# A minibinder against an EF-Tu/EF1A C-terminal domain

A phenylalanine sat in a loop of the target, next to a proline, with an aspartate and the edges of nearby strands around it. The target was a translation elongation factor EFTu/EF1A C-terminal domain-containing protein from Gammaproteobacteria, and the binder was a 69-residue helical miniprotein. All structures and binding effects here were model predictions, and experiments might show something different.

Target sequence: MPVEDKWYSIKVEAIVSLLPASESGRVNGITSGYRPNHNFGGPENVEMRMGQITVQNNEWITPGESKPVKIHFIMPDGYVVDLFPGLIWRIQEGGNLVGSGKITKLISSDVPVN

Starting binder sequence: MGKLLKEFLEEIKKKYGGVDFEKMDPEIFISALEYFIDKLEKMPDGKNVKKRNQLIKELKEELEKIKAQ

The predicted pose of the binder on its target:
Amino acid sequence: MPVEDKWYSIKVEAIVSLLPASESGRVNGITSGYRPNHNFGGPENVEMRMGQITVQNNEWITPGESKPVKIHFIMPDGYVVDLFPGLIWRIQEGGNLVGSGKITKLISSDVPVN
Amino acid sequence: MGKLLKEFLEEIKKKYGGVDFEKMDPEIFISALEYFIDKLEKMPDGKNVKKRNQLIKELKEELEKIKAQ
């Protein structure tokens, strides 16, 4: 029996840190509009979340740097991750670890998208 | 810290693998505790209300301890 899909919009402030290029293989930086895989379940987890990163002042984060960002996550019902201050998560491209995030503040949460 | 709170934080750590409450910046930890209190207080009353209320009590006690330092 089909059920109506429900999506939750969650906006946070965070610090995003990119690994050095020697560790990740990613030589270019990232900036606003970047939509990597967000992994909240550790290295063996394959269930990723979608979230678009907006870097403060539309600056670039280069490999090895850490900068404040805002992130807009969209998560389906039943798969919502509790995002709380201090949570650290993996930022990946496919299965490749490229950096990490750390929640600093919850801006808004649990508004259905549809 | 109280027993229920310890168990709660360990369950969070197991579920999300990327959090270390013991090494967390105190100001961020206060914010996390406030988030958990707010979330639990907004839960509808149900079959676990006694456990939820005891957990809220332990969360508030830990907040008071941290703020008194």

That phenylalanine was the target's Phe84. Around it lay the binder's Ile12 from helix 1, Tyr16 and Val19 from the following loop, and Tyr35 and Phe36 from helix 2. Helix 2 also covered the target's Pro85 and reached its Asp82. Each mutant was made from the current lead, initially the starting binder, and compared with it.

## The binder's first loop and helix 2

The first mutant changed tyrosine 16 to arginine, isoleucine 28 to lysine, tyrosine 35 to threonine and lysine 39 to methionine. On the target, Tyr16 had rested on Phe84 and Leu87, and Ile28 on Pro85. Tyr35 had covered Phe84, Pro85 and Leu106 and hydrogen-bonded to Asp82, with which Lys39 formed a salt bridge. The set was predicted to diminish binding, and no reliable pose emerged. Removing two rings and a charge pair probably stripped away too much of the interface.

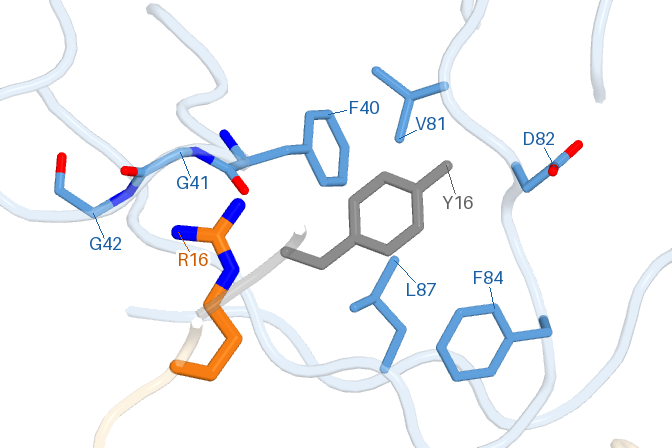
Tyrosine 16 to arginine, overlaid on the earlier pose near the target's Asp82, Phe84 and Leu87, with the old side chain gray, the new one orange and target residues blue. Only one of the repeated predictions is pictured each time, with dashes for its possible hydrogen bonds; the text goes by what most predictions agree on, which may be fewer bonds.

Next came lysine 15 to glutamate, tyrosine 16 to phenylalanine, isoleucine 28 to tyrosine and phenylalanine 36 to threonine. Lys15 had no lasting target contact, while Tyr16 and Phe36 had flanked the target's Phe84 and Ile28 had met its Pro85. This mutant was less likely to bind, by the model, and its placement was uncertain. Position 16 stayed aromatic, so the small, polar Thr36 or the bulky Tyr28 seemed likelier causes.

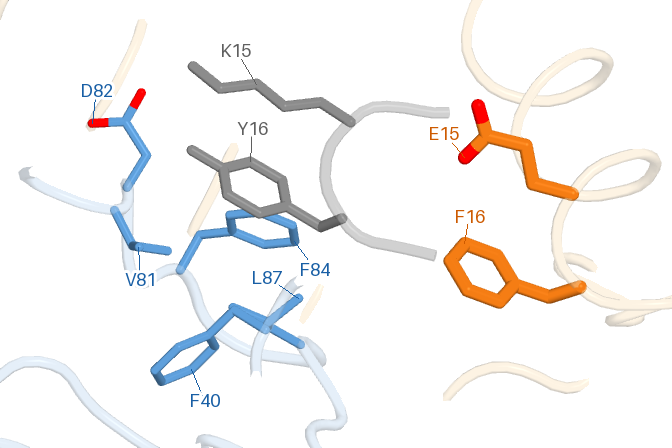
Tyrosine 16 to phenylalanine and lysine 15 to glutamate, overlaid on the earlier pose beside the target's Phe84 and Leu87.

Another mutant combined tyrosine 16 to glutamine, serine 31 to asparagine, phenylalanine 36 to isoleucine and lysine 39 to glutamate. The original residues had touched the target's Phe84 and Leu87, Pro85, Phe84, and Asp82, respectively. The combination was expected to hurt. The model could not dock it with confidence, perhaps because Phe84 lost aromatic neighbors while Glu39 set a negative charge near Asp82. No single mutation could be blamed.

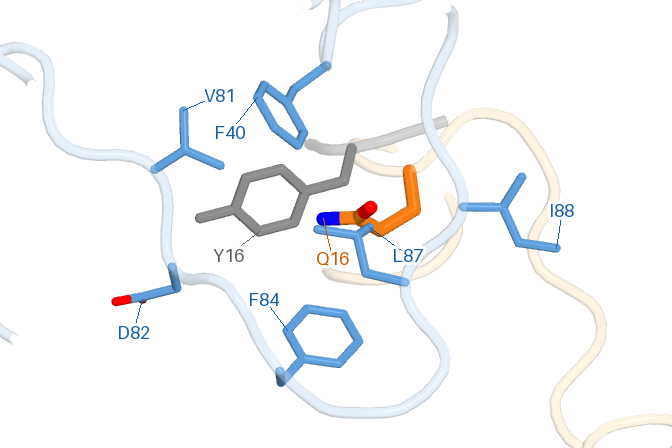
Tyrosine 16 to glutamine, overlaid on the earlier pose near the target's Asp82, Phe84 and Leu87.

Tyrosine 16 to methionine was paired with tyrosine 35 to phenylalanine. Both tyrosines had lain against the target's Phe84, and Tyr35 had also hydrogen-bonded to its Asp82. The double mutant was predicted to bind more weakly, with no dependable pose. Both replacements were hydrophobic, which suggested that the ring at 16, the hydroxyl at 35, or both supplied something beyond greasy surface.

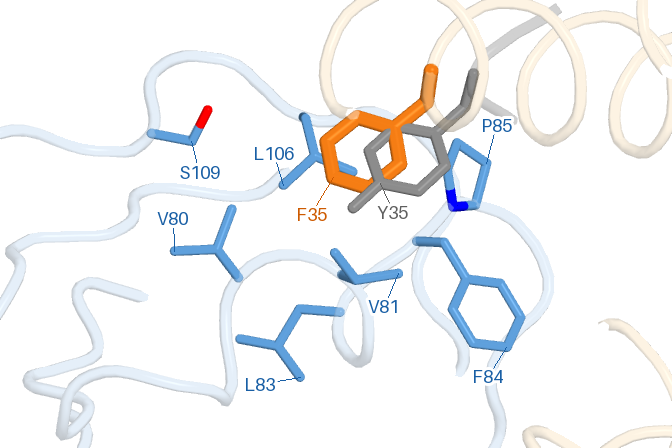
Tyrosine 35 to phenylalanine beside the target's Phe84, Pro85 and Leu106.

The following mutant carried tyrosine 16 to glutamate, methionine 24 to phenylalanine, isoleucine 28 to valine and alanine 32 to valine. Besides Tyr16's contacts with the target's Phe84 and Leu87, Met24 had leaned on Gly86, Ile28 had met Pro85, and Ala32 had grazed that proline. The result was expected to be a weaker binder, and it found no trustworthy position. A carboxylate against nonpolar side chains was a plausible cause, since burying a charge costs its hydration.

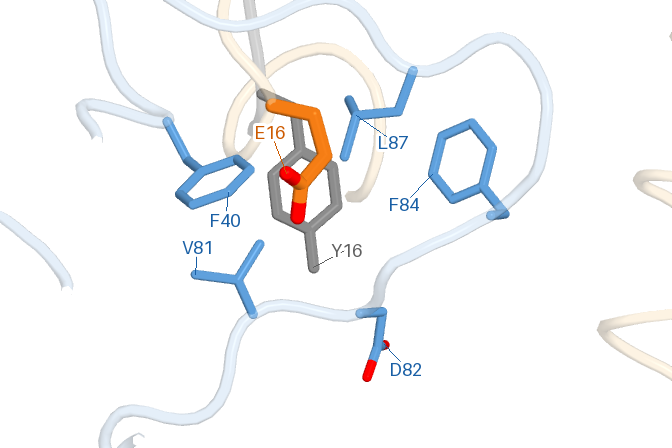
Tyrosine 16 to glutamate near the target's Asp82, Phe84 and Leu87.

Isoleucine 28 to aspartate and alanine 32 to arginine altered residues one helical turn apart, both facing the target's Pro85, Ala32 only lightly. By the model, this pair made the design less likely to bind, and no clear complex formed. Proline presents a nonpolar ring and has no backbone NH to donate, so charged side chains probably made poor partners for it.

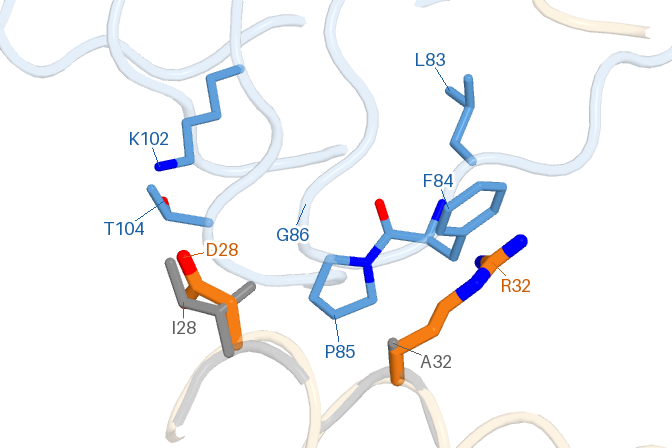
Alanine 32 to arginine and isoleucine 28 to aspartate, overlaid on the earlier pose near the target's Pro85, Gly86 and Thr104.

Phenylalanine 21 to asparagine was tested alone, at a loop position that had only brushed the target's Phe84. It was predicted to diminish binding, and the pose became unreliable. So faint a contact did not explain the result. The ring may have supported the binder's own loop.

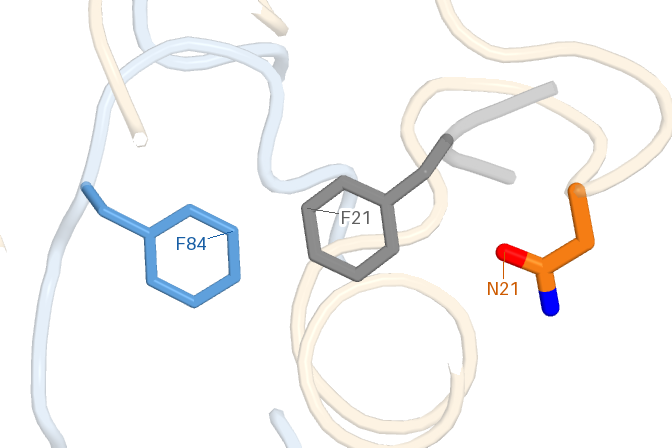
Phenylalanine 21 to asparagine, overlaid on the earlier pose near the target's Phe84.

Tyrosine 16 to tryptophan then came with methionine 24 to glutamate, tyrosine 35 to arginine and lysine 39 to arginine. The tyrosines had bordered the target's Phe84, Met24 had touched Gly86, and Lys39 had paired with Asp82. These mutations were expected to hurt, and the model settled on no firm arrangement. Positions 16 and 39 kept their chemical class, so the new charges at 24 and 35 were the more obvious suspects. The starting binder remained the current lead.

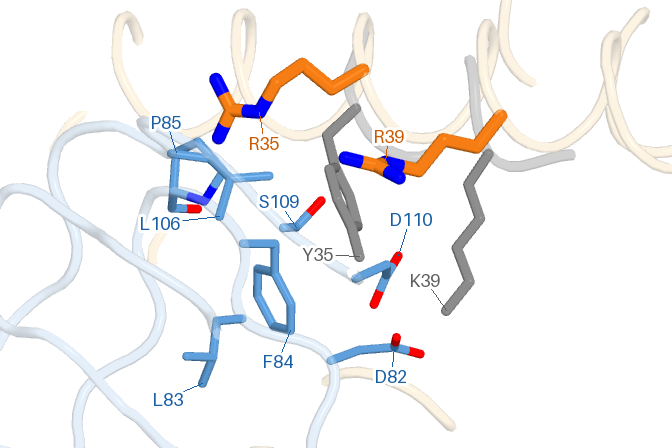
Tyrosine 35 to arginine and lysine 39 to arginine, overlaid on the earlier pose near the target's Asp82, Phe84 and Leu106.

## Around the target's Phe84 and Val113

Isoleucine 12 to threonine and valine 19 to tryptophan replaced two aliphatic residues that had touched the target's Phe84. This mutant was predicted to bind far more tightly and became the current lead. Thr12 still met Phe84, while Trp19 spanned Phe84 and Gly86 and hydrogen-bonded to the backbone of Pro85. A backbone hydrogen bond between the binder's Gly18 and the target's Ile88 disappeared. An indole offers both a broad face and an NH donor, making Trp19 the likelier source of the gain, although neither mutation was tested alone.

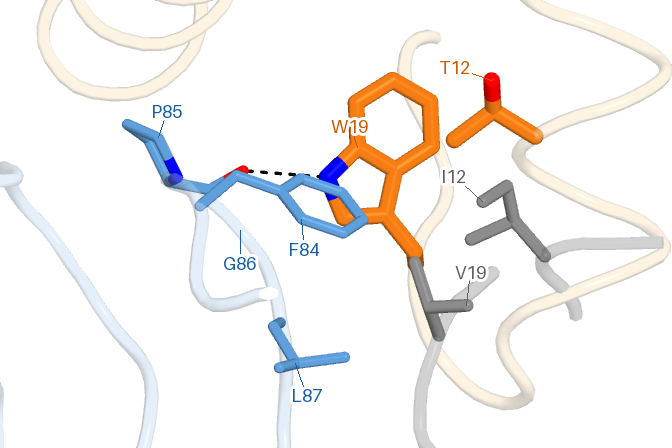
Valine 19 to tryptophan and isoleucine 12 to threonine beside the target's Phe84, Pro85 and Gly86.

Onto that design went lysine 42 to arginine, proline 44 to aspartate, glutamate 64 to lysine and isoleucine 66 to glutamate. Lys42, late in helix 2, had just grazed the target's Val113. The others, in the next loop and helix 3, had no persistent target contact. The set was predicted to boost binding greatly, and all four were carried forward. Arg42 now lay against Val113, while the rest stayed clear of the target. That contact hardly explained so large a gain, and effects on the binder's own fold may have contributed.

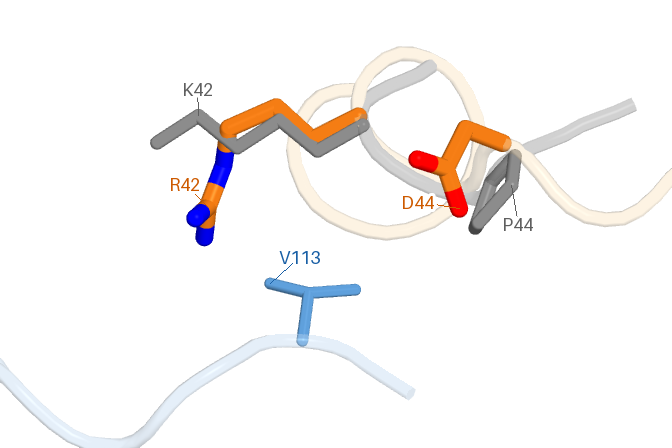
Lysine 42 to arginine and proline 44 to aspartate, shown with the target's Val113.

## Helix 2 along the target's Pro85, Thr104 and Leu106

Tyrosine 35 to methionine replaced a ring that, in the current lead, covered the target's Phe84, Pro85 and Leu106 but no longer hydrogen-bonded to Asp82. The mutant was much less likely to bind, by the model, and had no credible pose. A slender, flexible chain probably could not bridge that patch as a flat, rigid ring did.

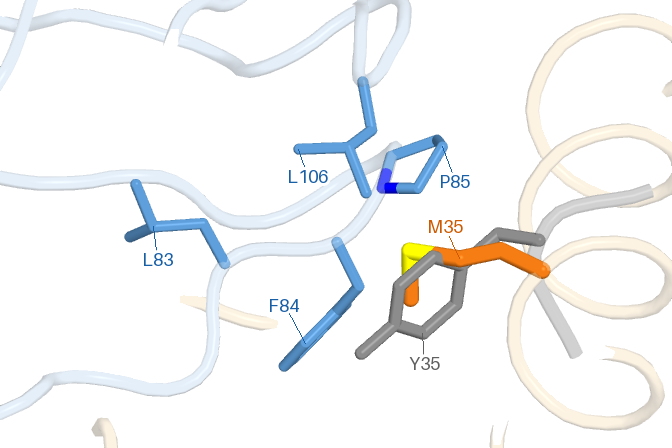
Tyrosine 35 to methionine near the target's Phe84, Pro85 and Leu106.

Serine 31 to asparagine was then tried by itself. Ser31 had touched the target's Pro85 and by now also hydrogen-bonded to the backbone of Thr104. The mutation was expected to help, and it joined the current lead. Asn31 preserved both interactions and also reached the target's Lys105, so the longer amide apparently added surface without giving up the polar contact. Its earlier appearance in a weaker mutant showed how accompanying mutations, or a different background, could hide a useful change.

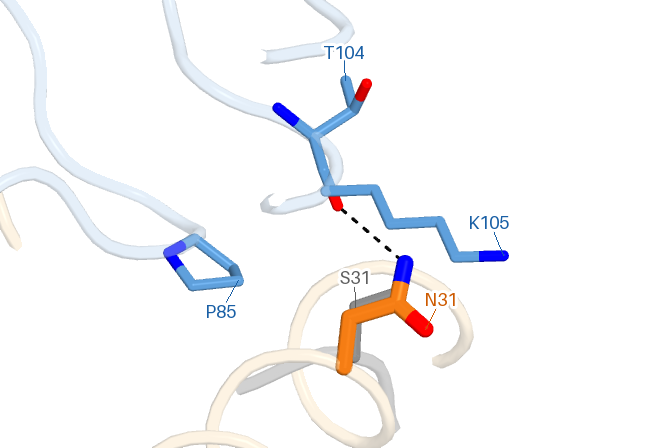
Serine 31 to asparagine beside the target's Pro85, Thr104 and Lys105.

Arginine 42 to leucine was combined with aspartate 45 to glutamate. Arg42 had rested on the target's Val113, whereas Asp45 had no steady partner there. This design was expected to be a weaker binder and was set aside. Neither new residue held a target contact. Leucine suits valine chemically but may have lacked arginine's reach, though an effect of Glu45 could not be excluded.

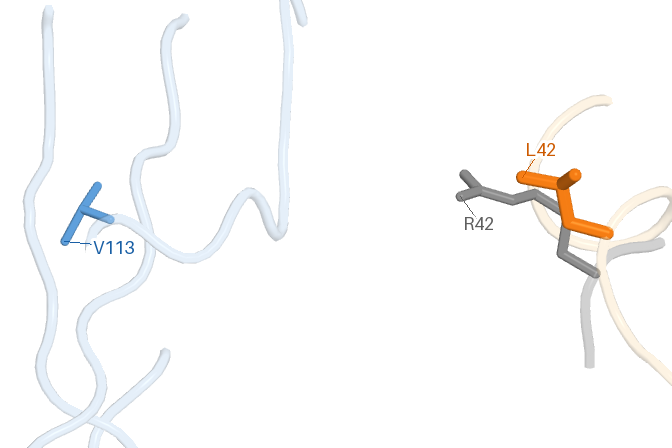
Arginine 42 to leucine near the target's Val113.

Tyrosine 35 to leucine revisited the position over the target's Phe84, Pro85 and Leu106. It was predicted to diminish binding sharply. Leu35 touched the same residues, but the binder shifted its pose. As with methionine, an aliphatic chain seemed unable to reproduce tyrosine's fit, even with the same partners.

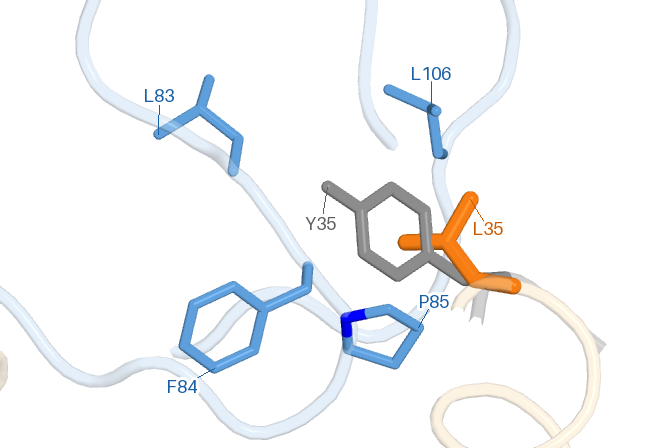
Tyrosine 35 to leucine against the target's Phe84, Pro85 and Leu106.

Asparagine 31 to valine accompanied phenylalanine 36 to leucine. Asn31 had touched the target's Pro85 and Lys105 and bonded to the Thr104 backbone, while Phe36 had met Phe84. Together they were expected to hurt badly, and the model could not place the binder reliably. Valine's side chain cannot hydrogen-bond and leucine has no ring, so two parts of the interface probably suffered at once.

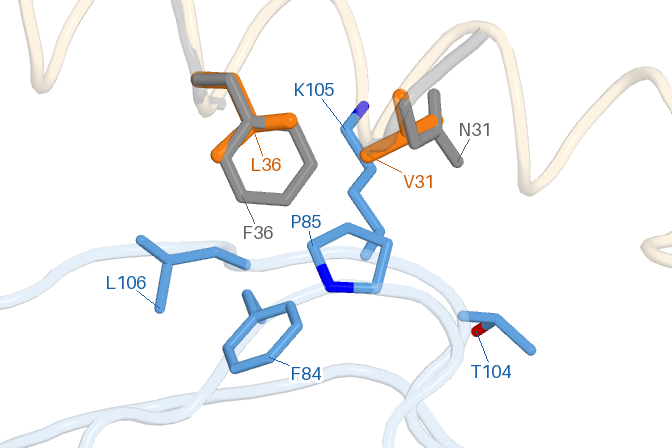
Asparagine 31 to valine and phenylalanine 36 to leucine, overlaid on the earlier pose near the target's Phe84, Pro85 and Thr104.

Phenylalanine 36 to leucine was also made alone, replacing the same ring against the target's Phe84. This mutant was predicted to bind more weakly. Leu36 kept no stable target contact, and the binder's Thr12 lost touch with Phe84 too, suggesting that the ring helped organize the pocket. The loss was milder than in the double mutant, which implied that Val31 had done additional harm.

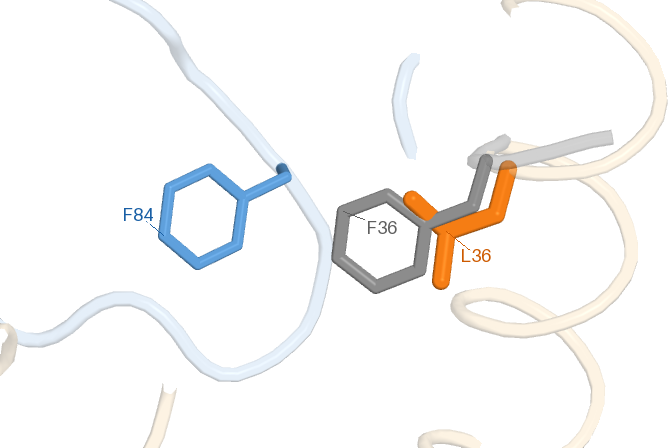
Phenylalanine 36 to leucine near the target's Phe84.

A further mutant brought together tyrosine 16 to arginine, glycine 17 to phenylalanine, phenylalanine 36 to glutamine and arginine 42 to tyrosine. On the target, Tyr16 and Phe36 had flanked Phe84, Gly17 had skimmed Ile88, and Arg42 had met Val113. By the model, it was far less likely to bind, and its pose was unresolved. Polar side chains around Phe84 probably undid the packing, and losing glycine may have strained the loop.

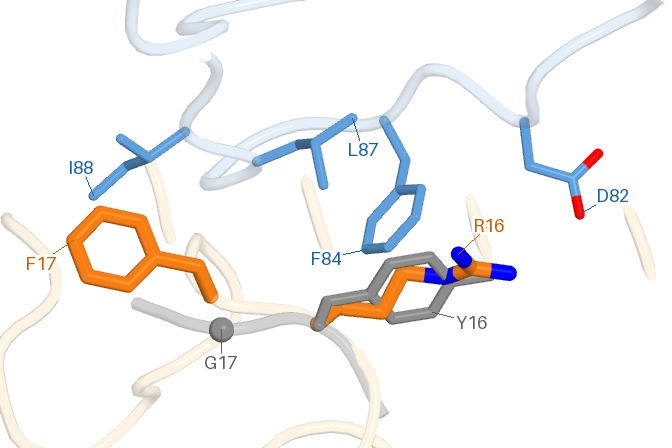
Tyrosine 16 to arginine and glycine 17 to phenylalanine, overlaid on the earlier pose near the target's Phe84, Leu87 and Ile88.

## The whole interface

The best design carried Thr12, Trp19, Asn31, Arg42, Asp44, Lys64 and Glu66. It had a confidently modelled interface and was predicted to bind far more tightly than the starting binder.

Final binder sequence: MGKLLKEFLEETKKKYGGWDFEKMDPEIFINALEYFIDKLERMDDGKNVKKRNQLIKELKEELKKEKAQ

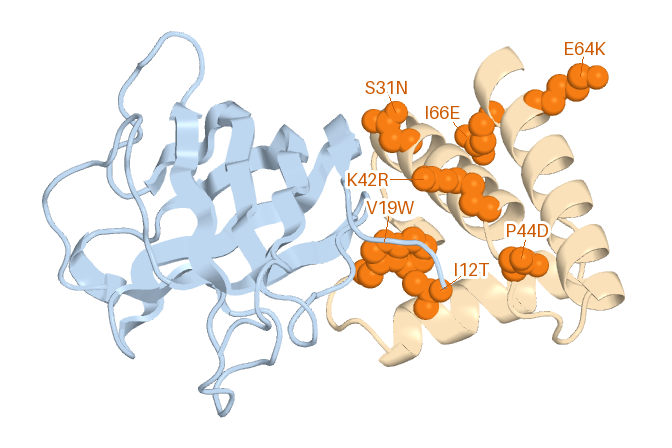
The final complex, with the target pale blue, the binder pale orange and side chains that differ from the start as orange spheres.

The predictions favored an aromatic enclosure for the target's Phe84, built from the binder's Tyr16, Trp19, Tyr35 and Phe36, with Thr12 alongside. The evidence was most direct at 35 and 36, where single aliphatic replacements weakened predicted binding. Tyr16 was only ever changed with other residues, so its importance was less certain. The binder's Phe21 also appeared worth keeping despite its slight contact.

Around that core, the model favored nonpolar Ile28 and Ala32 over the target's Pro85, Met24 at Gly86, and side chains able to hydrogen-bond to the target's backbone: Trp19 to Pro85 and Asn31 to Thor104's strand edge. At the rim, the best design kept a positive Lys39 opposite the target's Asp82 and a long Arg42 reaching its Val113. The predictions argued against removing rings around Phe84, putting charges on the Phe84 and Pro85 patch, or giving up the hydrogen bond at binder position 31.